# Nanobody design against a Rieske domain-containing protein

Target, a Rieske domain-containing protein from Alicyclobacillaceae: MSLVKVASLPALQEQSMQRVRVNDTDVLLLWVNGTVYAVSDTCTHARVSLADGWLEGDILCCPRHGGKFDLKTGKAVAFPAIRSLPKYLVHVDGEDVYVDVE

Starting nanobody, numbered sequentially along its chain: QVQLQESGGGLVQAGGSLRLSCAASRSNYRIPMENWYRQPPGMQRELVATIIRDGDAAYADSVKGRFTISRDRARNTVYLQMNSLKPEDTGVYYCNAHAVPKGTFRAEEYWGQGTQVTVSS

Co-folded model of the target and the binder:
Amino acid sequence: MSLVKVASLPALQEQSMQRVRVNDTDVLLLWVNGTVYAVSDTCTHARVSLADGWLEGDILCCPRHGGKFDLKTGKAVAFPAIRSLPKYLVHVDGEDVYVDVE
Amino acid sequence: QVQLQESGGGLVQAGGSLRLSCAASRSNYRIPMENWYRQPPGMQRELVATIIRDGDAAYADSVKGRFTISRDRARNTVYLQMNSLKPEDTGVYYCNAHAVPKGTFRAEEYWGQGTQVTVSS
Repeated sequence: MSLVKVASLPALQEQSMQRVRVNDTDVLLLWVNGTVYAVSDTCTHARVSLADGWLEGDILCCPRHGGKFDLKTGKAVAFPAIRSLPKYLVHVDGEDVYVDVE
Repeated sequence: QVQLQESGGGLVQAGGSLRLSCAASRSNYRIPMENWYRQPPGMQRELVATIIRDGDAAYADSVKGRFTISRDRARNTVYLQMNSLKPEDTGVYYCNAHAVPKGTFRAEEYWGQGTQVTVSS
């Protein structure tokens, strides 16, 4: 287990979406309906940052190729997308947000 | 605020062409995705075409090869070029935008008023 402090919870709550780098991994943090999610920042279909995307409910939308990913599962939900988006463990301790990318 | 204005509808004979326009006016929003929908008489509204910020497009099977969606960024206008029109293409065509307030990431949907397209035999 390799939890790394990556963000302030209040700052994430204010911005709703925050790109961070954890070791050599670009991670997108999201505050959605009271939950912190951590996913790969790189769309599996287009090698673009999902930080430039948008949300429709709990679905994260890629800004480039129409890839849509369910935040709860990481699964692609729009065809022709078939690859899941990597999802990472999150731990919140007080005001600190930790992520494990391993 | 986002407002969408469609234009270009009308009456055309089968085999003809029309070009629909959707002009967007906005303040403090980005529009990552715009769509054309149509509502045939007595039927539910259906997606016709989608365009995403960098020009990627997708089409309903019923219009592939005949319709082309495009964007003029300087005019904040999205077009739907409709060629080889058929009577079944008749309906009210609506512009739709998924727009995001700057500094946020949750999309809000906006709709135009619609423009009538009638294709006669």

All structures and binding outcomes here are computed predictions, not measurements.

## Round 1

Q: How does P32N/M33L/R53K/H98L compare with the starting nanobody?

A: It ranks far lower, with no reliable pose. In the starting design, binder Pro32 and Met33 (CDR1) rest against target Trp54, His98 (CDR3) hydrogen-bonds to target Glu56, and Arg53 (CDR2) has no steady contact. Leucine cannot form that hydrogen bond, but no substitution can be blamed individually.

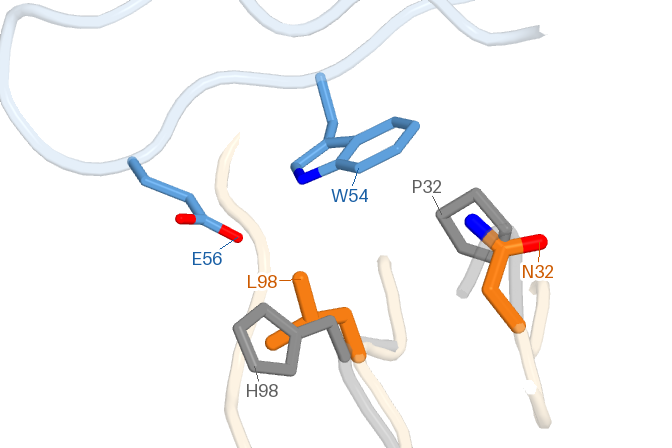
H98L and P32N overlaid on the earlier pose near target Trp54 and Glu56, with old side chains gray, new ones orange and target residues blue. These views use one predicted model apiece and draw its polar contacts as dashes; the text goes by what most predictions agree on, which may be fewer bonds.

## Round 2

Q: What does I52E/R53K/F105Q/R106L do?

A: It is predicted to be severely damaging, leaving the placement uncertain. Binder Ile52 (CDR2) originally lies against target Arg64, and Phe105 (CDR3) against target Met17, while Arg106 only grazes the surface. Making two hydrophobic contact residues polar may contribute.

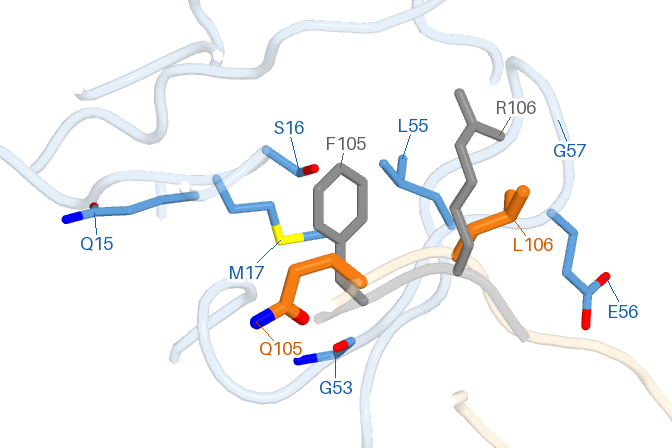
F105Q and R106L near target Met17, Leu55 and Gly57.

## Round 3

Q: How does D54Y/H98E/R106W fare?

A: It ranks far lower and yields no dependable model of the complex. The binder gives up Asp54 (CDR2), an acid beside positive target Arg64, and puts an acid at 98, where histidine bonded to negative target Glu56. Either could be electrostatically unfavorable, so the tryptophan cannot be judged separately.

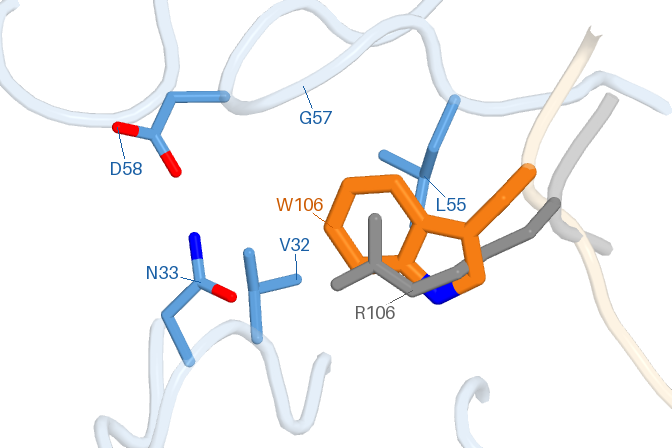
R106W near target Val32, Leu55 and Gly57.

## Round 4

Q: What follows from P32M/M33L/I52D/F105V?

A: The variant is predicted to bind better and becomes the running best. Binder Met32 and Leu33 keep contact with target Trp54, and Leu33 also reaches target His65. Asp52 forms a salt bridge to target Arg64, impossible for isoleucine, and binder Asp54 gains one too. Val105 nestles against target Met17 and Leu55, keeping the backbone hydrogen bond to the latter.

Binder Arg30 loses its bond to target Gly53, and binder Val100 loosens from target Trp54. Charge pairing plausibly outweighs these losses, though credit belongs to the set.

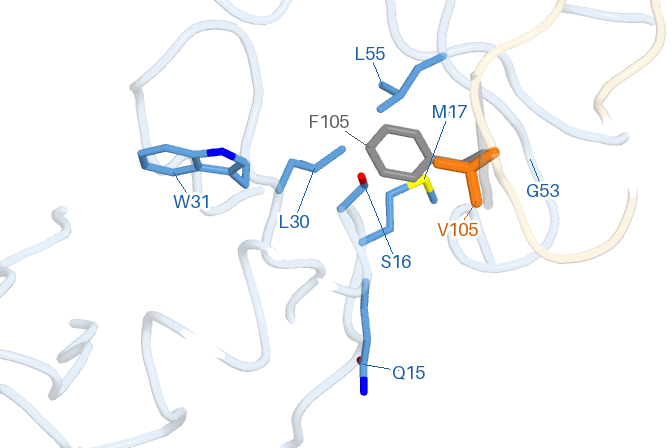
F105V near target Met17 and Leu55.

## Round 5

Q: How does T50Q/A58L/A107M compare with the running best?

A: It ranks far lower, and no clear pose emerges. Binder Thr50 and Ala58 (CDR2) had touched target His65, while Ala107 (CDR3) sat against target Trp54, its backbone bonded to target Leu55. All three side chains grow, so crowding somewhere is plausible.

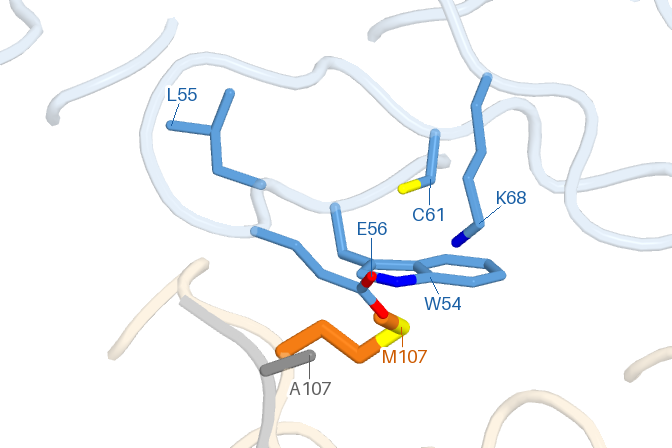
A107M overlaid on the earlier pose near target Trp54, Leu55 and Glu56.

## Round 6

Q: What is the effect of L33Y/D56Y/V100L?

A: It is predicted to destabilize the complex. Binder Tyr33 trades contact with target His65 for hydrogen bonds to target Glu56 and Lys68, and Leu100 (CDR3) settles onto target Trp54. Tyr56 (CDR2) touches target His65 and Pro80, but lacks the aspartate's bond to His65 and salt bridge to target Arg64. Binder Asp52 loses its bridge too. The new contacts apparently cannot repay the weakened hold on this loop.

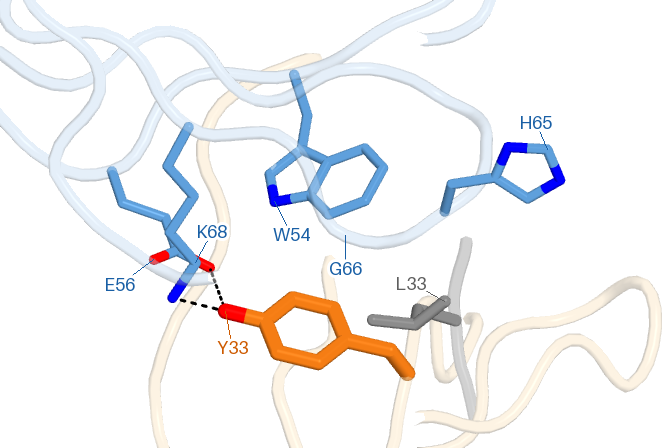
L33Y near target Trp54, Glu56, His65 and Lys68.

## Round 7

Q: What does A58L do alone?

A: It is predicted to be advantageous and is carried forward. Alanine touched only target His65, whereas leucine also reaches target Phe79, probably burying more hydrophobic surface. This suggests that the trouble in round 5 involved T50Q, A107M or both.

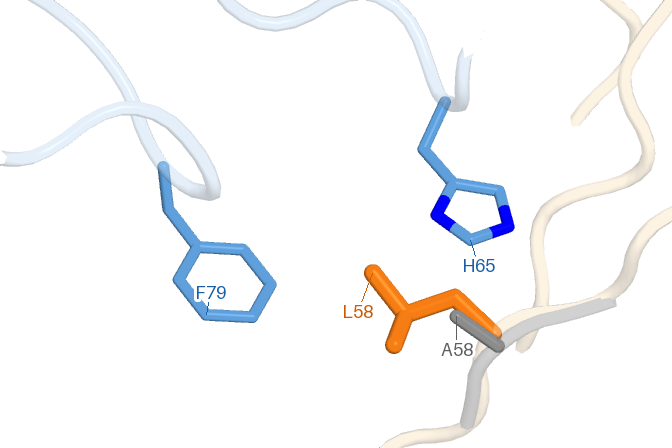
A58L beside target His65 and Phe79.

## Round 8

Q: How does T50D/D56E/A107D rank?

A: Far lower, with no trustworthy placement. Binder Asp56 had engaged target Arg64 and His65, and glutamate keeps its charge but alters its reach. The new aspartates put charge where binder Thr50 met target His65 and binder Ala107 met target Trp54, possibly at a cost in shedding water.

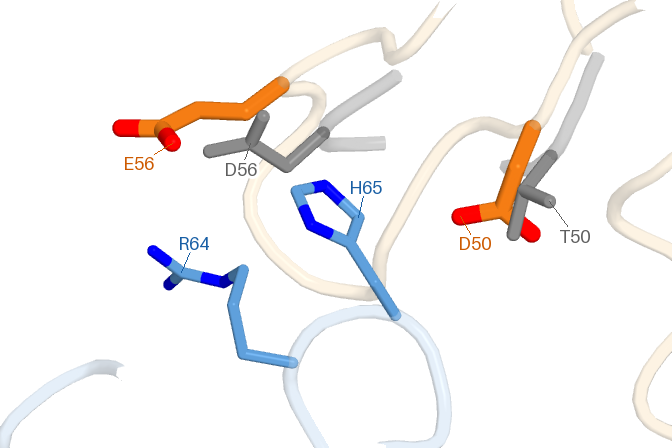
D56E and T50D overlaid on the earlier pose near target Arg64 and His65.

## Round 9

Q: What happens with D56S/A107G/E109H?

A: This set ranks higher and becomes the running best. Binder Ser56 gives up the salt bridge to target Arg64 but keeps both backbone and side-chain hydrogen bonding to target His65, so a charge here appears dispensable. Gly107 loses contact with target Trp54 while retaining the backbone bond to target Leu55.

In CDR3, His109 brushes target Glu56, replacing an acid that had no steady contact and perhaps easing repulsion. Binder Val100 also returns to target Trp54, and binder Leu33 reaches target Gly66.

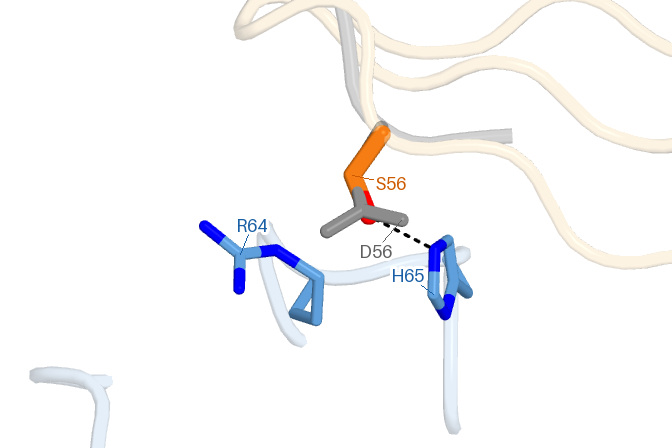
D56S beside target Arg64 and His65.

## Round 10

Q: How does A57P/H98V/R106Y fare?

A: It is predicted to stabilize the complex, and all three substitutions are kept. Binder Pro57 (CDR2) gains a backbone hydrogen bond to target His65. Val98 stays against target Trp54 but cannot bond to target Glu56, a role that binder His109 takes over. Tyr106 keeps contact with target Leu55 while losing arginine's bonds to target Ser16 and Trp31. With contacts both gained and lost, the source of the improvement is unclear.

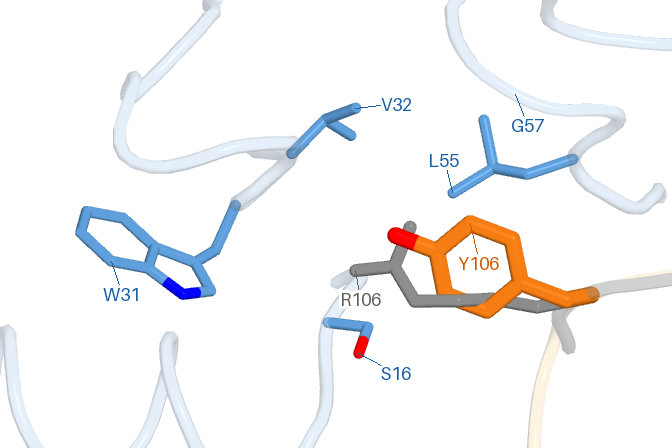
R106Y near target Ser16, Trp31 and Leu55.

## Round 11

Q: What does P57D/V98D/Y106V/G107D do?

A: Predicted binding is far worse, and the pose is unresolved. Aspartates replace binder residues that met target His65, Trp54 and Leu55, and the aromatic ring at 106 goes. Acids at 98 and 107 may suit neither the hydrophobic surface nor nearby target Glu56.

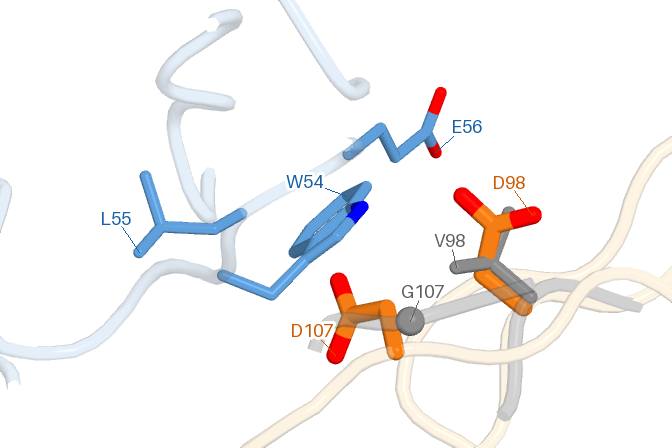
V98D and G107D overlaid on the earlier pose near target Trp54, Leu55 and Glu56.

## Round 12

Q: What is the effect of L33D alone?

A: It is predicted to be severely damaging. Leucine spanned target Trp54 and His65, but aspartate touches only Trp54. Binder Asp52 also loses contact with target His65, and binder Ser56 its hydrogen bonds to it. A nonpolar side chain at 33 therefore seems to support the neighboring CDR2 contacts.

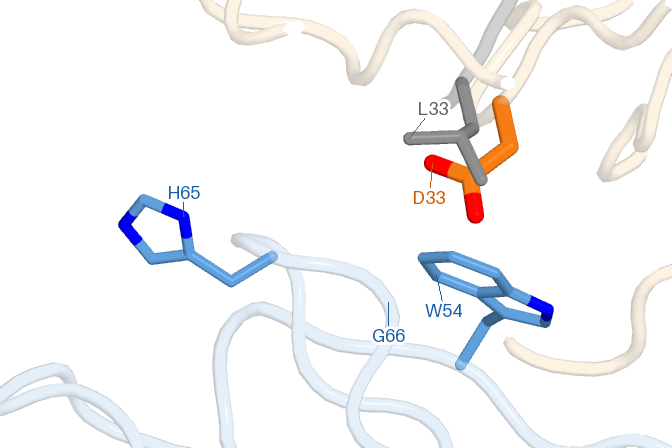
L33D near target Trp54, His65 and Gly66.

## Round 13

Q: Where does T50Y/S56E/V98I/H109F rank?

A: Far below the running best, without a credible pose. Larger residues replace binder Thr50 and Ser56 beside target His65, and Val98 beside target Trp54. Phenylalanine cannot reproduce the hydrogen bond from binder His109 to target Glu56. Crowding, lost bonding or both could be responsible.

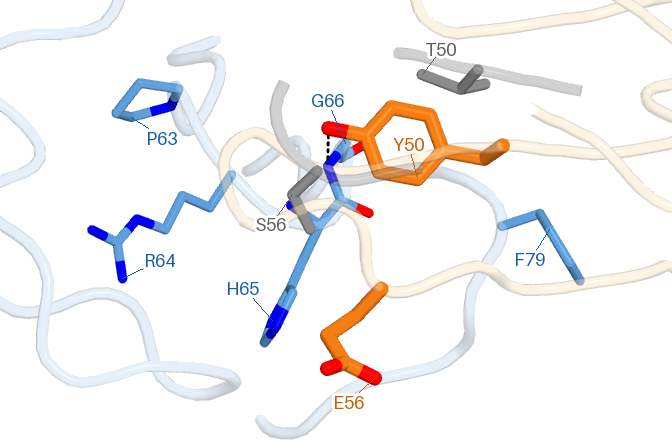
T50Y and S56E near target Arg64, His65 and Phe79.

## Round 14

Q: What does Y29D, in CDR1, do?

A: It is predicted to bind better and joins the running best. Neither tyrosine nor aspartate makes a steady contact with the target, so the contacts do not explain the gain.

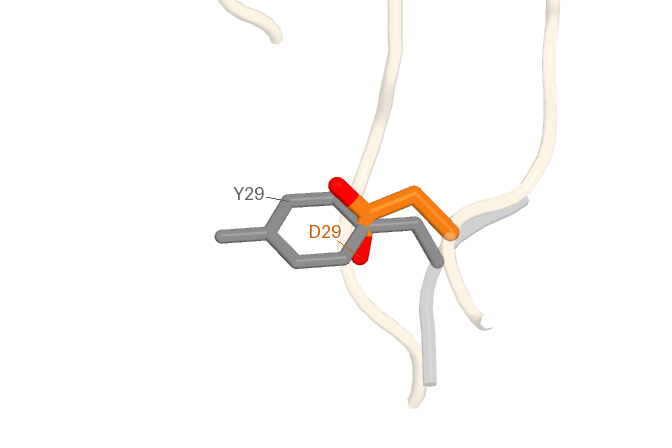
Y29D, with no target residue close enough to draw.

## Round 15

Q: How does V98Y fare alone?

A: It ranks far lower. Tyrosine keeps valine's contact with target Trp54 and adds target Glu56. However, binder Gly107 loses its backbone bond to target Leu55, and binder His109 its bond to target Glu56. The large ring probably displaces CDR3 from this strand.

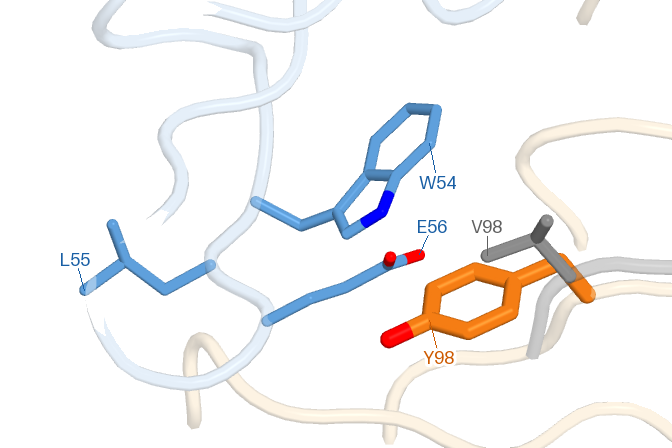
V98Y near target Trp54, Leu55 and Glu56.

## Round 16

Q: What follows from P57G?

A: It is predicted to be tolerated, ranking about the same, and the running best keeps proline. Glycine loses the backbone bond to target His65, and binder Ser56 slips off target Arg64. Neither contact, nor proline's rigidity, appears essential.

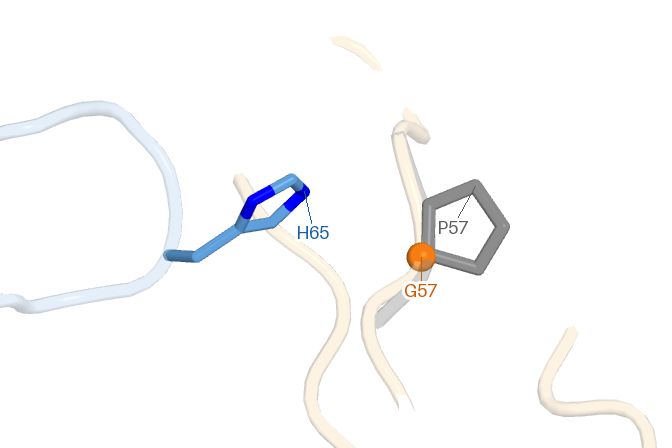
P57G beside target His65.

## Round 17

Q: What does D52Y/P57Y/Y106D do?

A: It is predicted to destabilize the complex greatly. Binder Tyr52 lies along target Arg64, His65 and Gly66 and bonds to the Gly66 backbone, but forfeits the salt bridge. Tyr57 finds no steady partner, and Asp106 only skims target Leu55. Binder Leu33 and Thr50 lose contact with target His65, and binder Ser56 its backbone bond, suggesting that added bulk disturbs the fit.

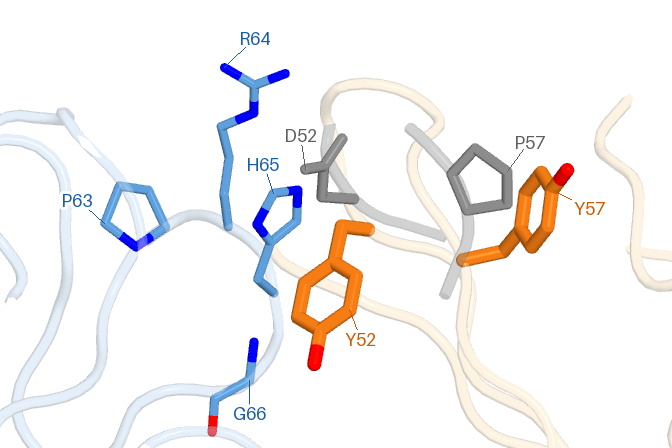
D52Y and P57Y near target Arg64, His65 and Gly66.

## Round 18

Q: How does L58N/G107K/H109Y compare?

A: It ranks far lower, with no settled binding mode. Polar asparagine replaces binder Leu58, which touched target His65, Phe79 and Pro80. Lysine adds bulk where binder Gly107 bonded to the target Leu55 backbone, and tyrosine replaces the histidine bonded to target Glu56. Their effects cannot be separated.

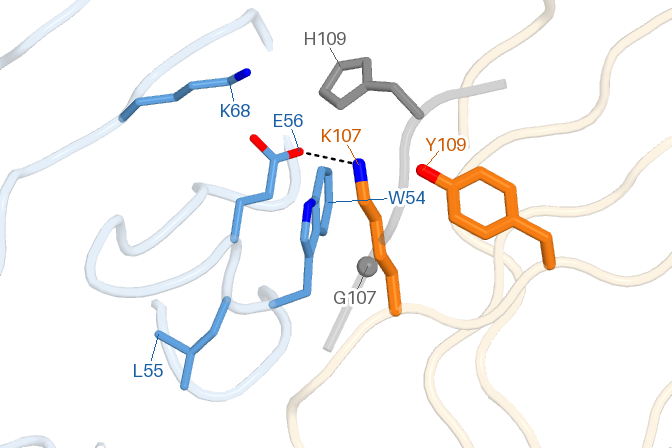
G107K and H109Y near target Trp54, Leu55, Glu56 and Lys68.

## What the target favors

The best design overall, from round 14, is predicted to bind far better than the start: QVQLQESGGGLVQAGGSLRLSCAASRSNDRIMLENWYRQPPGMQRELVATIDRDGSPLYADSVKGRFTISRDRARNTVYLQMNSLKPEDTGVYYCNAVAVPKGTVYGEHYWGQGTQVTVSS

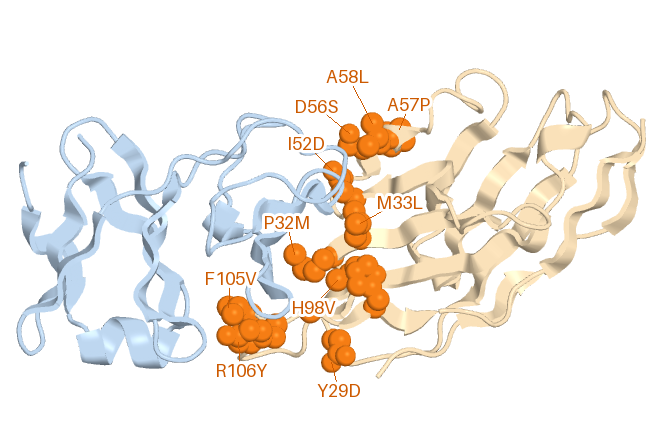
The final complex, with the target pale blue, the binder pale orange and side chains that differ from the start as orange spheres.

Around target Trp54, the predictions favor nonpolar binder residues: Met32, Leu33, Val98 and Val100. Along the target's Leu55 strand, they favor backbone bonds from Val105 and Gly107, packing from Val105 and Tyr106, and His109 bonding to target Glu56.

At the target's Arg64–His65 loop, they favor binder aspartates at 52 and 54 for salt bridges, compact Thr50 and Ser56, and hydrophobic Leu58 reaching target Phe79 and Pro80. Position 57 accepts proline or glycine, and Asp29 helps for reasons unknown.

Single substitutions give the clearest warnings: avoid aspartate at binder 33 and tyrosine at 98. Combinations suggest, less firmly, avoiding larger or charged residues at 50 and 107, and glutamate or tyrosine at 52 and 56.